Biochemist: The target is a glyoxalase/fosfomycin resistance/dioxygenase domain-containing protein from Actinomycetes: MAGTISTYVTFNGYTAEVLKHWQEVFGGELNLLTYADTKMEGMPFEPPADALAHGVLTLPGGLISGGDSMDGEYPIRDTAYSMLYNAESVEDARERIATMVAAGGEETMKFETAPWGGSYGQVFDKYGVMWSFSAM

The starting binder is a nanobody: EVQLLESGGGEVQPGGSLRLSCAASGFTFSNYLMSWYRQAPGKQREWVSHITLRDSIGYAESVKGRFTISRDNAKNTLYLQMSSLRAEDTAVYYCANVKLRNPNVSVVWGQGTLVTVKP

Predicted starting complex, target first:
Amino acid sequence: MAGTISTYVTFNGYTAEVLKHWQEVFGGELNLLTYADTKMEGMPFEPPADALAHGVLTLPGGLISGGDSMDGEYPIRDTAYSMLYNAESVEDARERIATMVAAGGEETMKFETAPWGGSYGQVFDKYGVMWSFSAM
Amino acid sequence: EVQLLESGGGEVQPGGSLRLSCAASGFTFSNYLMSWYRQAPGKQREWVSHITLRDSIGYAESVKGRFTISRDNAKNTLYLQMSSLRAEDTAVYYCANVKLRNPNVSVVWGQGTLVTVKP
């Protein structure tokens, strides 16, 4: 079986909330495993009810995984990394953008024809994650 | 080095109140899950309450409605306000710093402060 690469996201105690928001925007199947669900003999602390040990949002074209940390907020904006959604069509991208903005996101680059011929735009979602949207 | 020092324990009559404090140092206090645990004589240490970085709060059922957890990030101090105290609340109370770096977890404990509820 060939190896694969996917994005793993880590938020400080609210990763499940972020993945649920992304499911609202993009659709797909969401599977969440909290620390409470994984209780093992000898666990040294009582986990908060929603603390995520592992979650996966699965789309036809890929997946995003994540889990929680509780040792400090990681930088979300102004990083070397961001998310890219390669939409099925211009209409698909516009629908996803509209949903993200309606939920509290900030459109920072209008989705329109780019110099390379396709359409491109940028939205920061309500958690501050940068999403680029691309369609041909 | 993480250091936690509890204070405010003592003797109190049933129905009385105490406020516990936990002075913290050696880490960025505001970034961590902080918890209270207690251990009665001859019993296992049990969770009492926690507060997250985002101020999500949990309580053990046995203390819900009687205890209030809070934190002061400017003073690096965790608090437990205990009210309506009962004999079964007699225990050594421990402050805990929980470090979660999925999948790993570790806990640092304070030395504890004794609370005794007299008959």

Where do they meet?

Structural biologist: Mostly on target loops. Numbering each chain sequentially, the target offers a nonpolar patch at Pro44, Phe45 and Pro48, the Met70–Asp71 loop, Asn12, and Tyr35 on a helix. All structures here, and all verdicts on binding, are computed rather than measured. Each round modifies the best design so far, the incumbent.

Biochemist: What do Asn31→Lys and Tyr32→Ser in CDR1 do?

Structural biologist: The pair outperforms the start in silico and is kept. Asn31 only grazed the target, whereas Lys31 forms a backbone hydrogen bond with target Gly72. Ser32 gives up tyrosine's packing on target Asp71, but binder Leu33, Thr52 and Leu53 gain contacts with target Met70. A closer fit may explain it, though neither substitution is isolated.

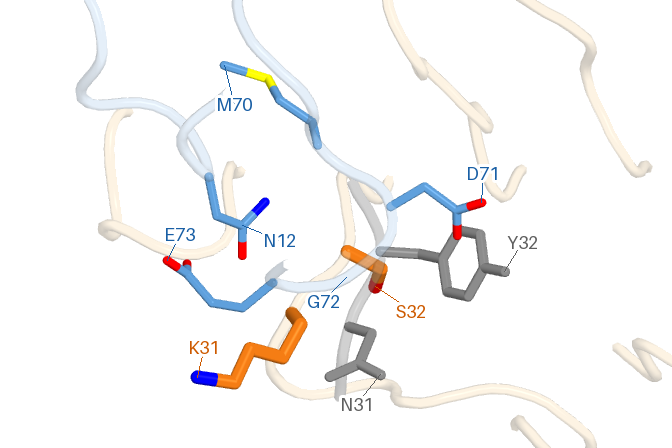
Asn31→Lys and Tyr32→Ser, with old side chains gray, new ones orange, and target residues including Asn12, Met70 and Gly72 blue. Only one of the repeated predictions is pictured each time, with dashes for its possible hydrogen bonds; the discussion ignores those that don't recur across predictions.

Biochemist: And Lys99→Asn with Leu100→Phe in CDR3?

Structural biologist: They are predicted to diminish binding sharply. Lys99 made a salt bridge to target Asp71, and Leu100 lay against target Tyr35 and Met70. The variant cannot be placed reliably, so lost charge and added bulk are only suspects.

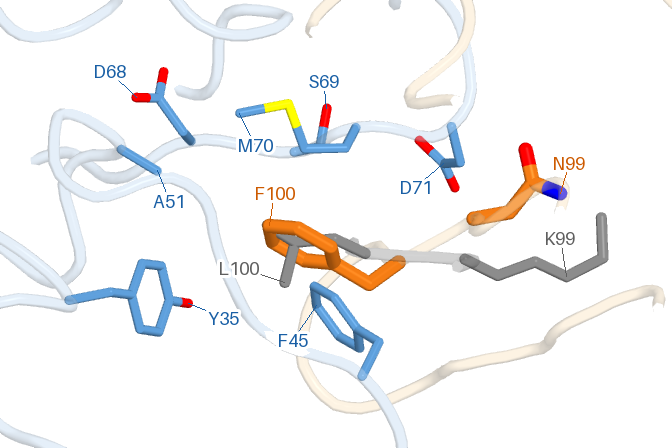
Lys99→Asn and Leu100→Phe near target Tyr35, Met70 and Asp71.

Biochemist: What about Gly58→Thr in CDR2?

Structural biologist: It is inferior by the score. Neither residue steadily touches the target, yet binder Leu33 loses its backbone bond to target Met70, and Thr52 its packing there. Perhaps branched threonine disturbs a conformation that glycine allows.

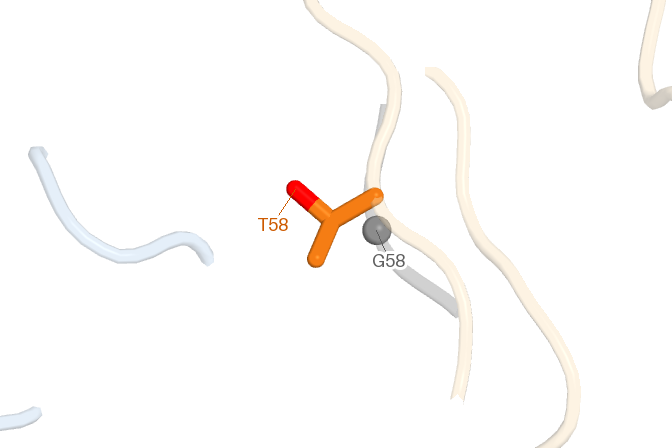
Gly58→Thr, with no target residue close enough to draw.

Biochemist: His50→Leu with Leu53→Asn, also in CDR2?

Structural biologist: That pair badly underperforms in silico. His50 rested on target Pro48, and Leu53 on target Asn12 and Met70. No trustworthy complex emerges to show what the replacements do.

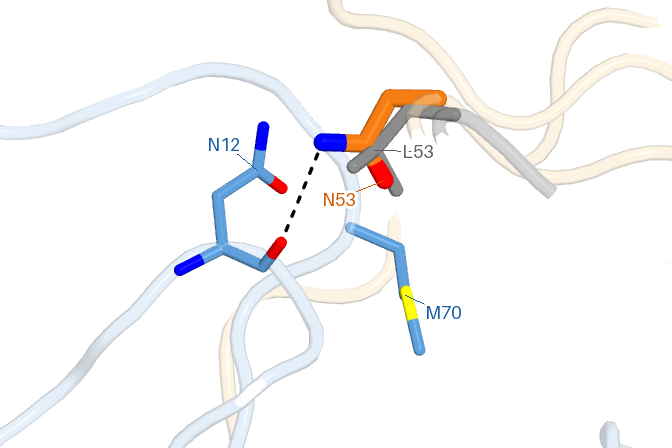
Leu53→Asn beside target Asn12 and Met70.

Biochemist: Suppose His50→Leu comes with Leu100→Trp?

Structural biologist: The result is far inferior by the score. Leucine removes the ring that met target Pro48, and tryptophan might crowd target Tyr35 and Met70, but the binder's placement is too uncertain to tell.

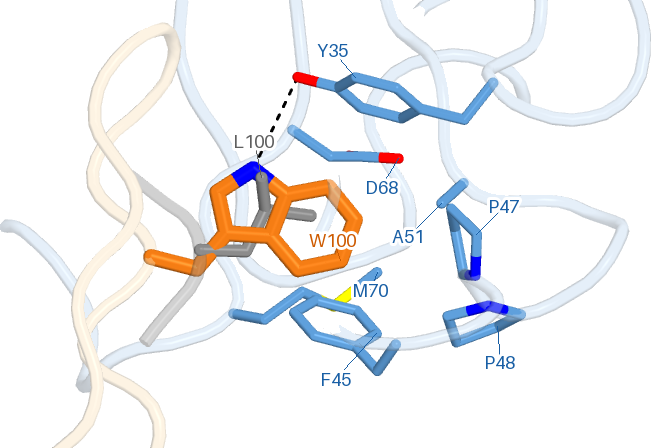
Leu100→Trp among target Tyr35, Phe45 and Met70.

Biochemist: How do Leu53→Gln in CDR2 and Val98→Ile in CDR3 fare?

Structural biologist: They are predicted to boost binding, giving a new incumbent. Gln53 keeps leucine's packing, and its amide adds hydrogen bonds to the target backbone at Asn12 and Ser69. Ile98, like valine, leans on target Phe45. Binder Lys31 also engages target Asn12, while binder Leu100 and Arg101 lose bonds to target Ser69 and Tyr74, respectively. Either substitution could be responsible.

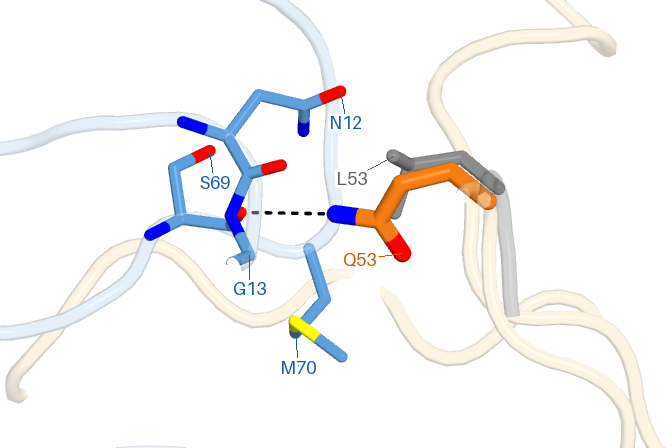
Leu53→Gln with target Asn12, Ser69 and Met70.

Biochemist: What of His50→Gly with Arg101→His in CDR3?

Structural biologist: They underperform heavily in silico. Glycine has no side chain to cover target Pro48, and short, mostly neutral histidine probably cannot replace arginine's salt bridge to target Asp71. There is no dependable structure to check.

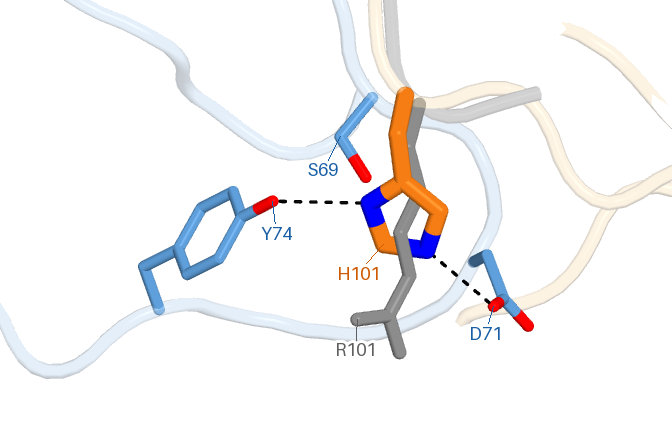
Arg101→His near target Ser69, Asp71 and Tyr74.

Biochemist: And Arg101→Gly alone?

Structural biologist: It is predicted to diminish binding greatly, leaving no credible complex. Arginine held target Asp71 through charge, packing and a hydrogen bond to its backbone, so this long, positive side chain looks like an anchor.

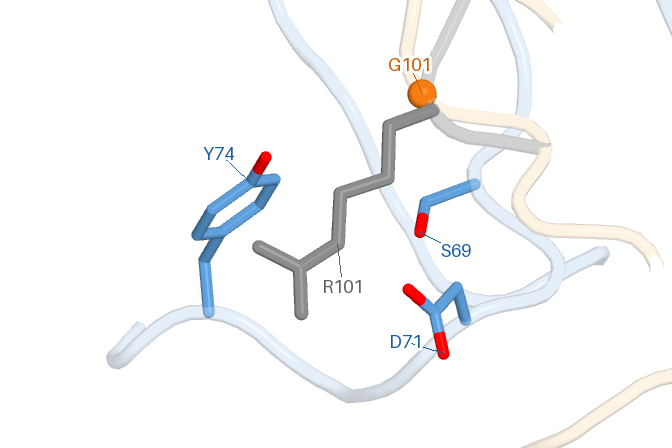
Arg101→Gly near target Ser69, Asp71 and Tyr74.

Biochemist: What happens with Gln53→Leu plus Asn102→Gly in CDR3?

Structural biologist: By the score, that design is far inferior. Leu53 lacks glutamine's hydrogen bonds. Asn102 bonded to target Tyr8, Tyr35, Ala53 and Asp68 and touched Gly67; glycine manages only Tyr35 and Asp68, through its own backbone. Removing both amides plausibly costs too much.

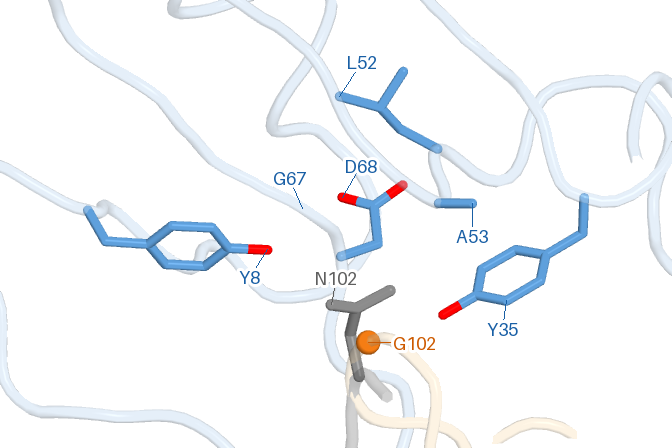
Asn102→Gly among target Tyr8, Tyr35, Ala53 and Asp68.

Biochemist: Leu100→Glu?

Structural biologist: It underperforms severely in silico, with no reliable docking. Leucine sat against target Tyr35 and Met70, where a carboxylate would probably be costly to bury, especially near the target's acidic Asp68.

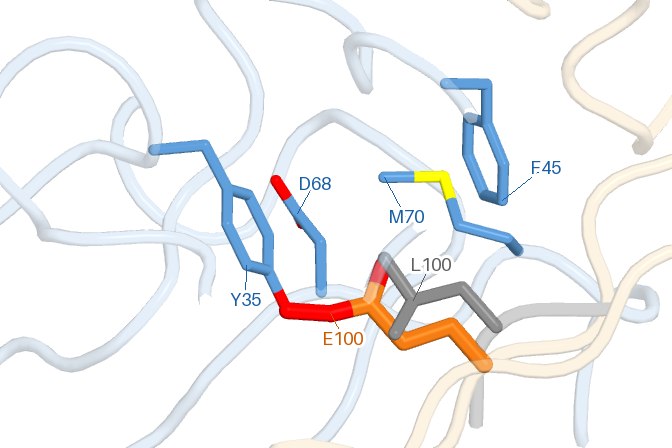
Leu100→Glu beside target Tyr35, Asp68 and Met70.

Biochemist: How about Lys31→His with Asn102→Gly?

Structural biologist: Together they are predicted to diminish binding. His31 retains lysine's contacts and adds target Glu73, while Gly102 is left with a backbone bond to target Tyr35. The losses point toward position 102, without proving it.

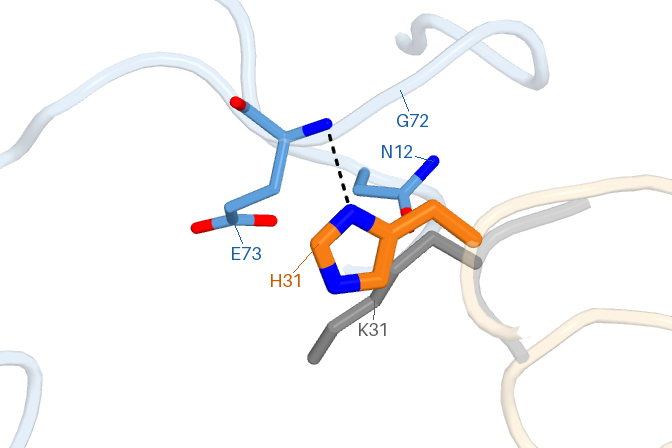
Lys31→His with target Asn12, Gly72 and Glu73.

Biochemist: And His50→Asp with Leu100→Gly?

Structural biologist: That variant is markedly inferior by the score, and its position is unresolved. It presumably sacrifices both histidine's packing on target Pro48 and leucine's on target Tyr35 and Met70.

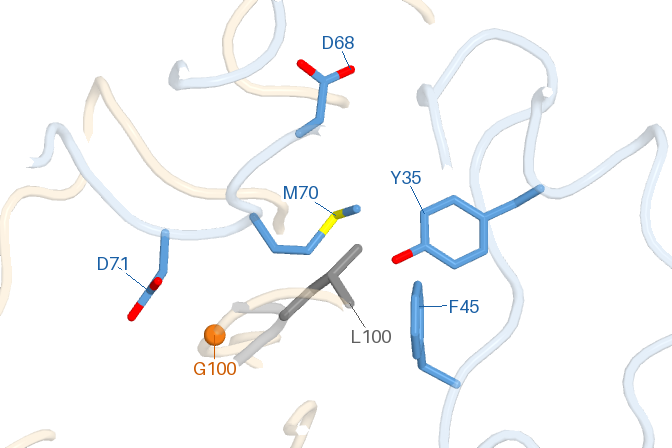
Leu100→Gly near target Tyr35, Phe45 and Met70.

Biochemist: What does Leu33→Phe in CDR1 do alongside Gln53→Leu?

Structural biologist: The pair underperforms by a wide margin in silico. Phe33 touches target Phe45, Pro48 and Met70, as leucine did. However, Gln53's hydrogen bonds vanish, binder Lys31 leaves target Asn12, and binder Thr52 leaves target Met70. The larger ring may displace its neighbours.

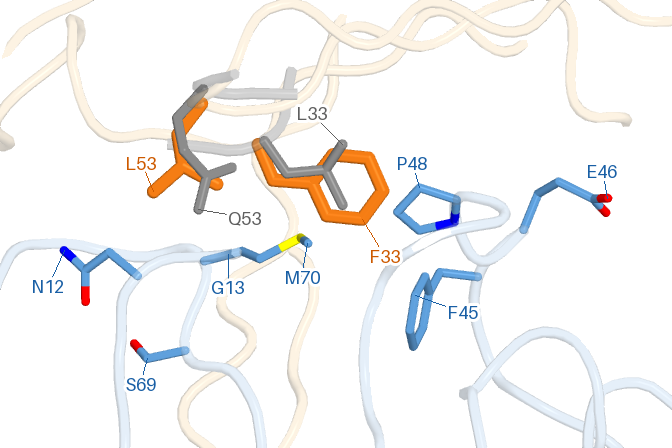
Leu33→Phe and Gln53→Leu with target Asn12, Phe45, Pro48 and Met70.

Biochemist: And Gln53→Leu by itself?

Structural biologist: It is inferior by the score, though less so than in either pairing, suggesting that Phe33 and Gly102 each carried a cost. Leucine preserves the local packing but drops the bonds to target Asn12 and Ser69, and binder Lys31 loses its backbone bond to Asn12.

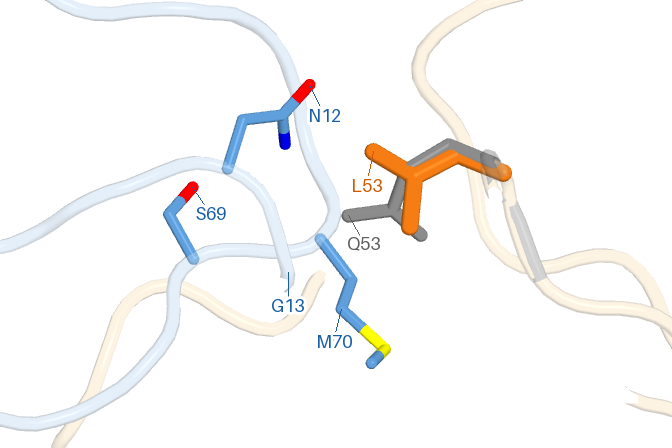
Gln53→Leu beside target Asn12, Ser69 and Met70.

Biochemist: What about Gln53→Pro?

Structural biologist: It outperforms the incumbent in silico and replaces it. Proline still touches target Asn12 and Met70 without glutamine's hydrogen bonds, so those appear dispensable. Binder Ser56 gains a bond to target Asp50, and Lys31 keeps the bond it lost with leucine. Proline's rigid ring may hold CDR2 in a favorable shape.

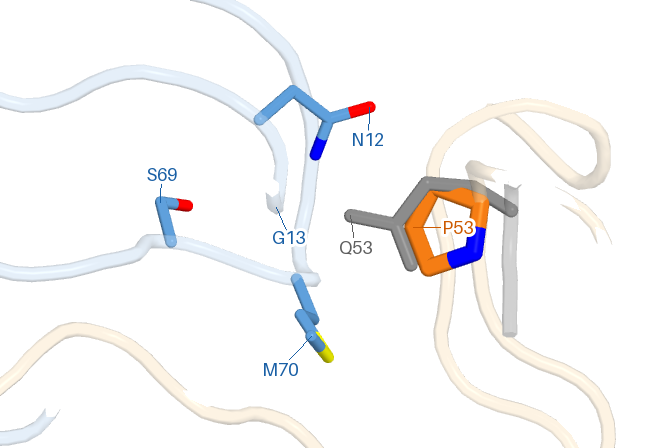
Gln53→Pro beside target Asn12, Ser69 and Met70.

Biochemist: Val105→Tyr, in CDR3?

Structural biologist: That is predicted to diminish binding. Both residues cover target Pro44 and Phase-neighbouring Phe45, but Phe45 now meets binder Tyr37 and loses binder Leu33. The extra bulk seems to rearrange this patch unhelpfully.

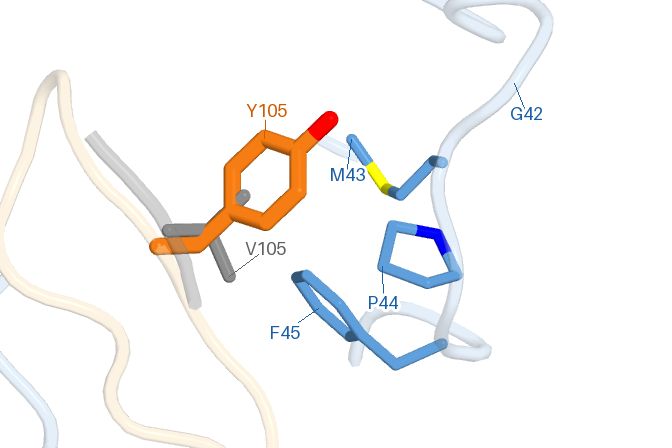
Val105→Tyr near target Met43, Pro44 and Phe45.

Biochemist: And Leu100→Tyr?

Structural biologist: It underperforms in silico. Tyrosine keeps leucine's contacts, reaches target Phe45 and adds hydrogen bonds, including to target Tyr35. Meanwhile binder Asn102 loses its bonds to target Tyr35 and Asp68, which may outweigh those gains.

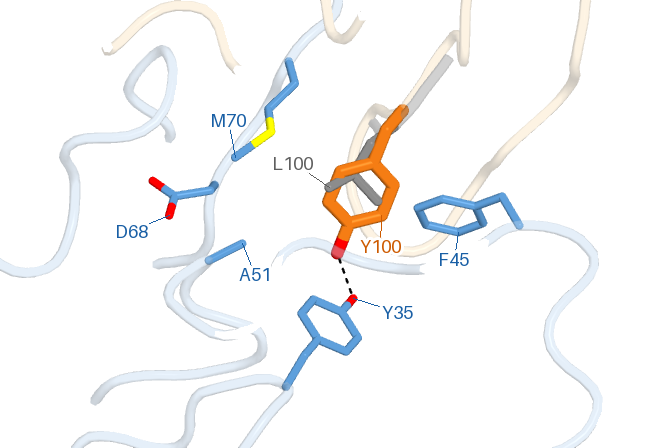
Leu100→Tyr among target Tyr35, Phe45, Asp68 and Met70.

Biochemist: Which design is best overall?

Structural biologist: The one carrying Asn31→Lys, Tyr32→Ser, Leu53→Pro and Val98→Ile. It is far superior to the start by the score, with a confidently predicted interface: EVQLLESGGGEVQPGGSLRLSCAASGFTFSKSLMSWYRQAPGKQREWVSHITPRDSIGYAESVKGRFTISRDNAKNTLYLQMSSLRAEDTAVYYCANIKLRNPNVSVVWGQGTLVTVKP

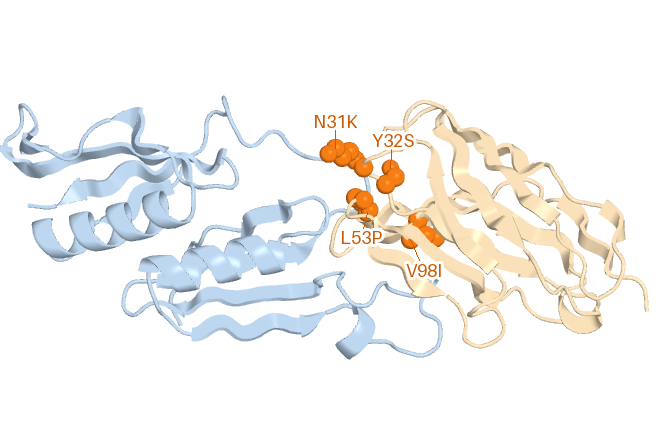
The whole final complex, target pale blue and binder pale orange, with side chains that differ from the start as orange spheres.

Biochemist: So what does this target want from a binder?

Structural biologist: The predictions favor a CDR3 with positive charge facing target Asp71, from Arg101 and probably Lys99. They also favor medium-sized, nonpolar Leu100 against target Tyr35 and Met70, and Asn102's amide bonding to target Tyr8 and Tyr35. Aliphatic Leu33, Ile98 and Val105 suit target Phe45. Binder His50 seems worth keeping against target Pro48, though it never changes alone.

At binder position 53, proline ranks above glutamine, and glutamine above leucine. Lys31 and Ser32 are favored as a pair. The predictions discourage aromatics at 33, 100 and 105, negative charge at 100, glycine at 101 or 102, and threonine at 58. Extra contacts are no guarantee when they disturb a neighbour's.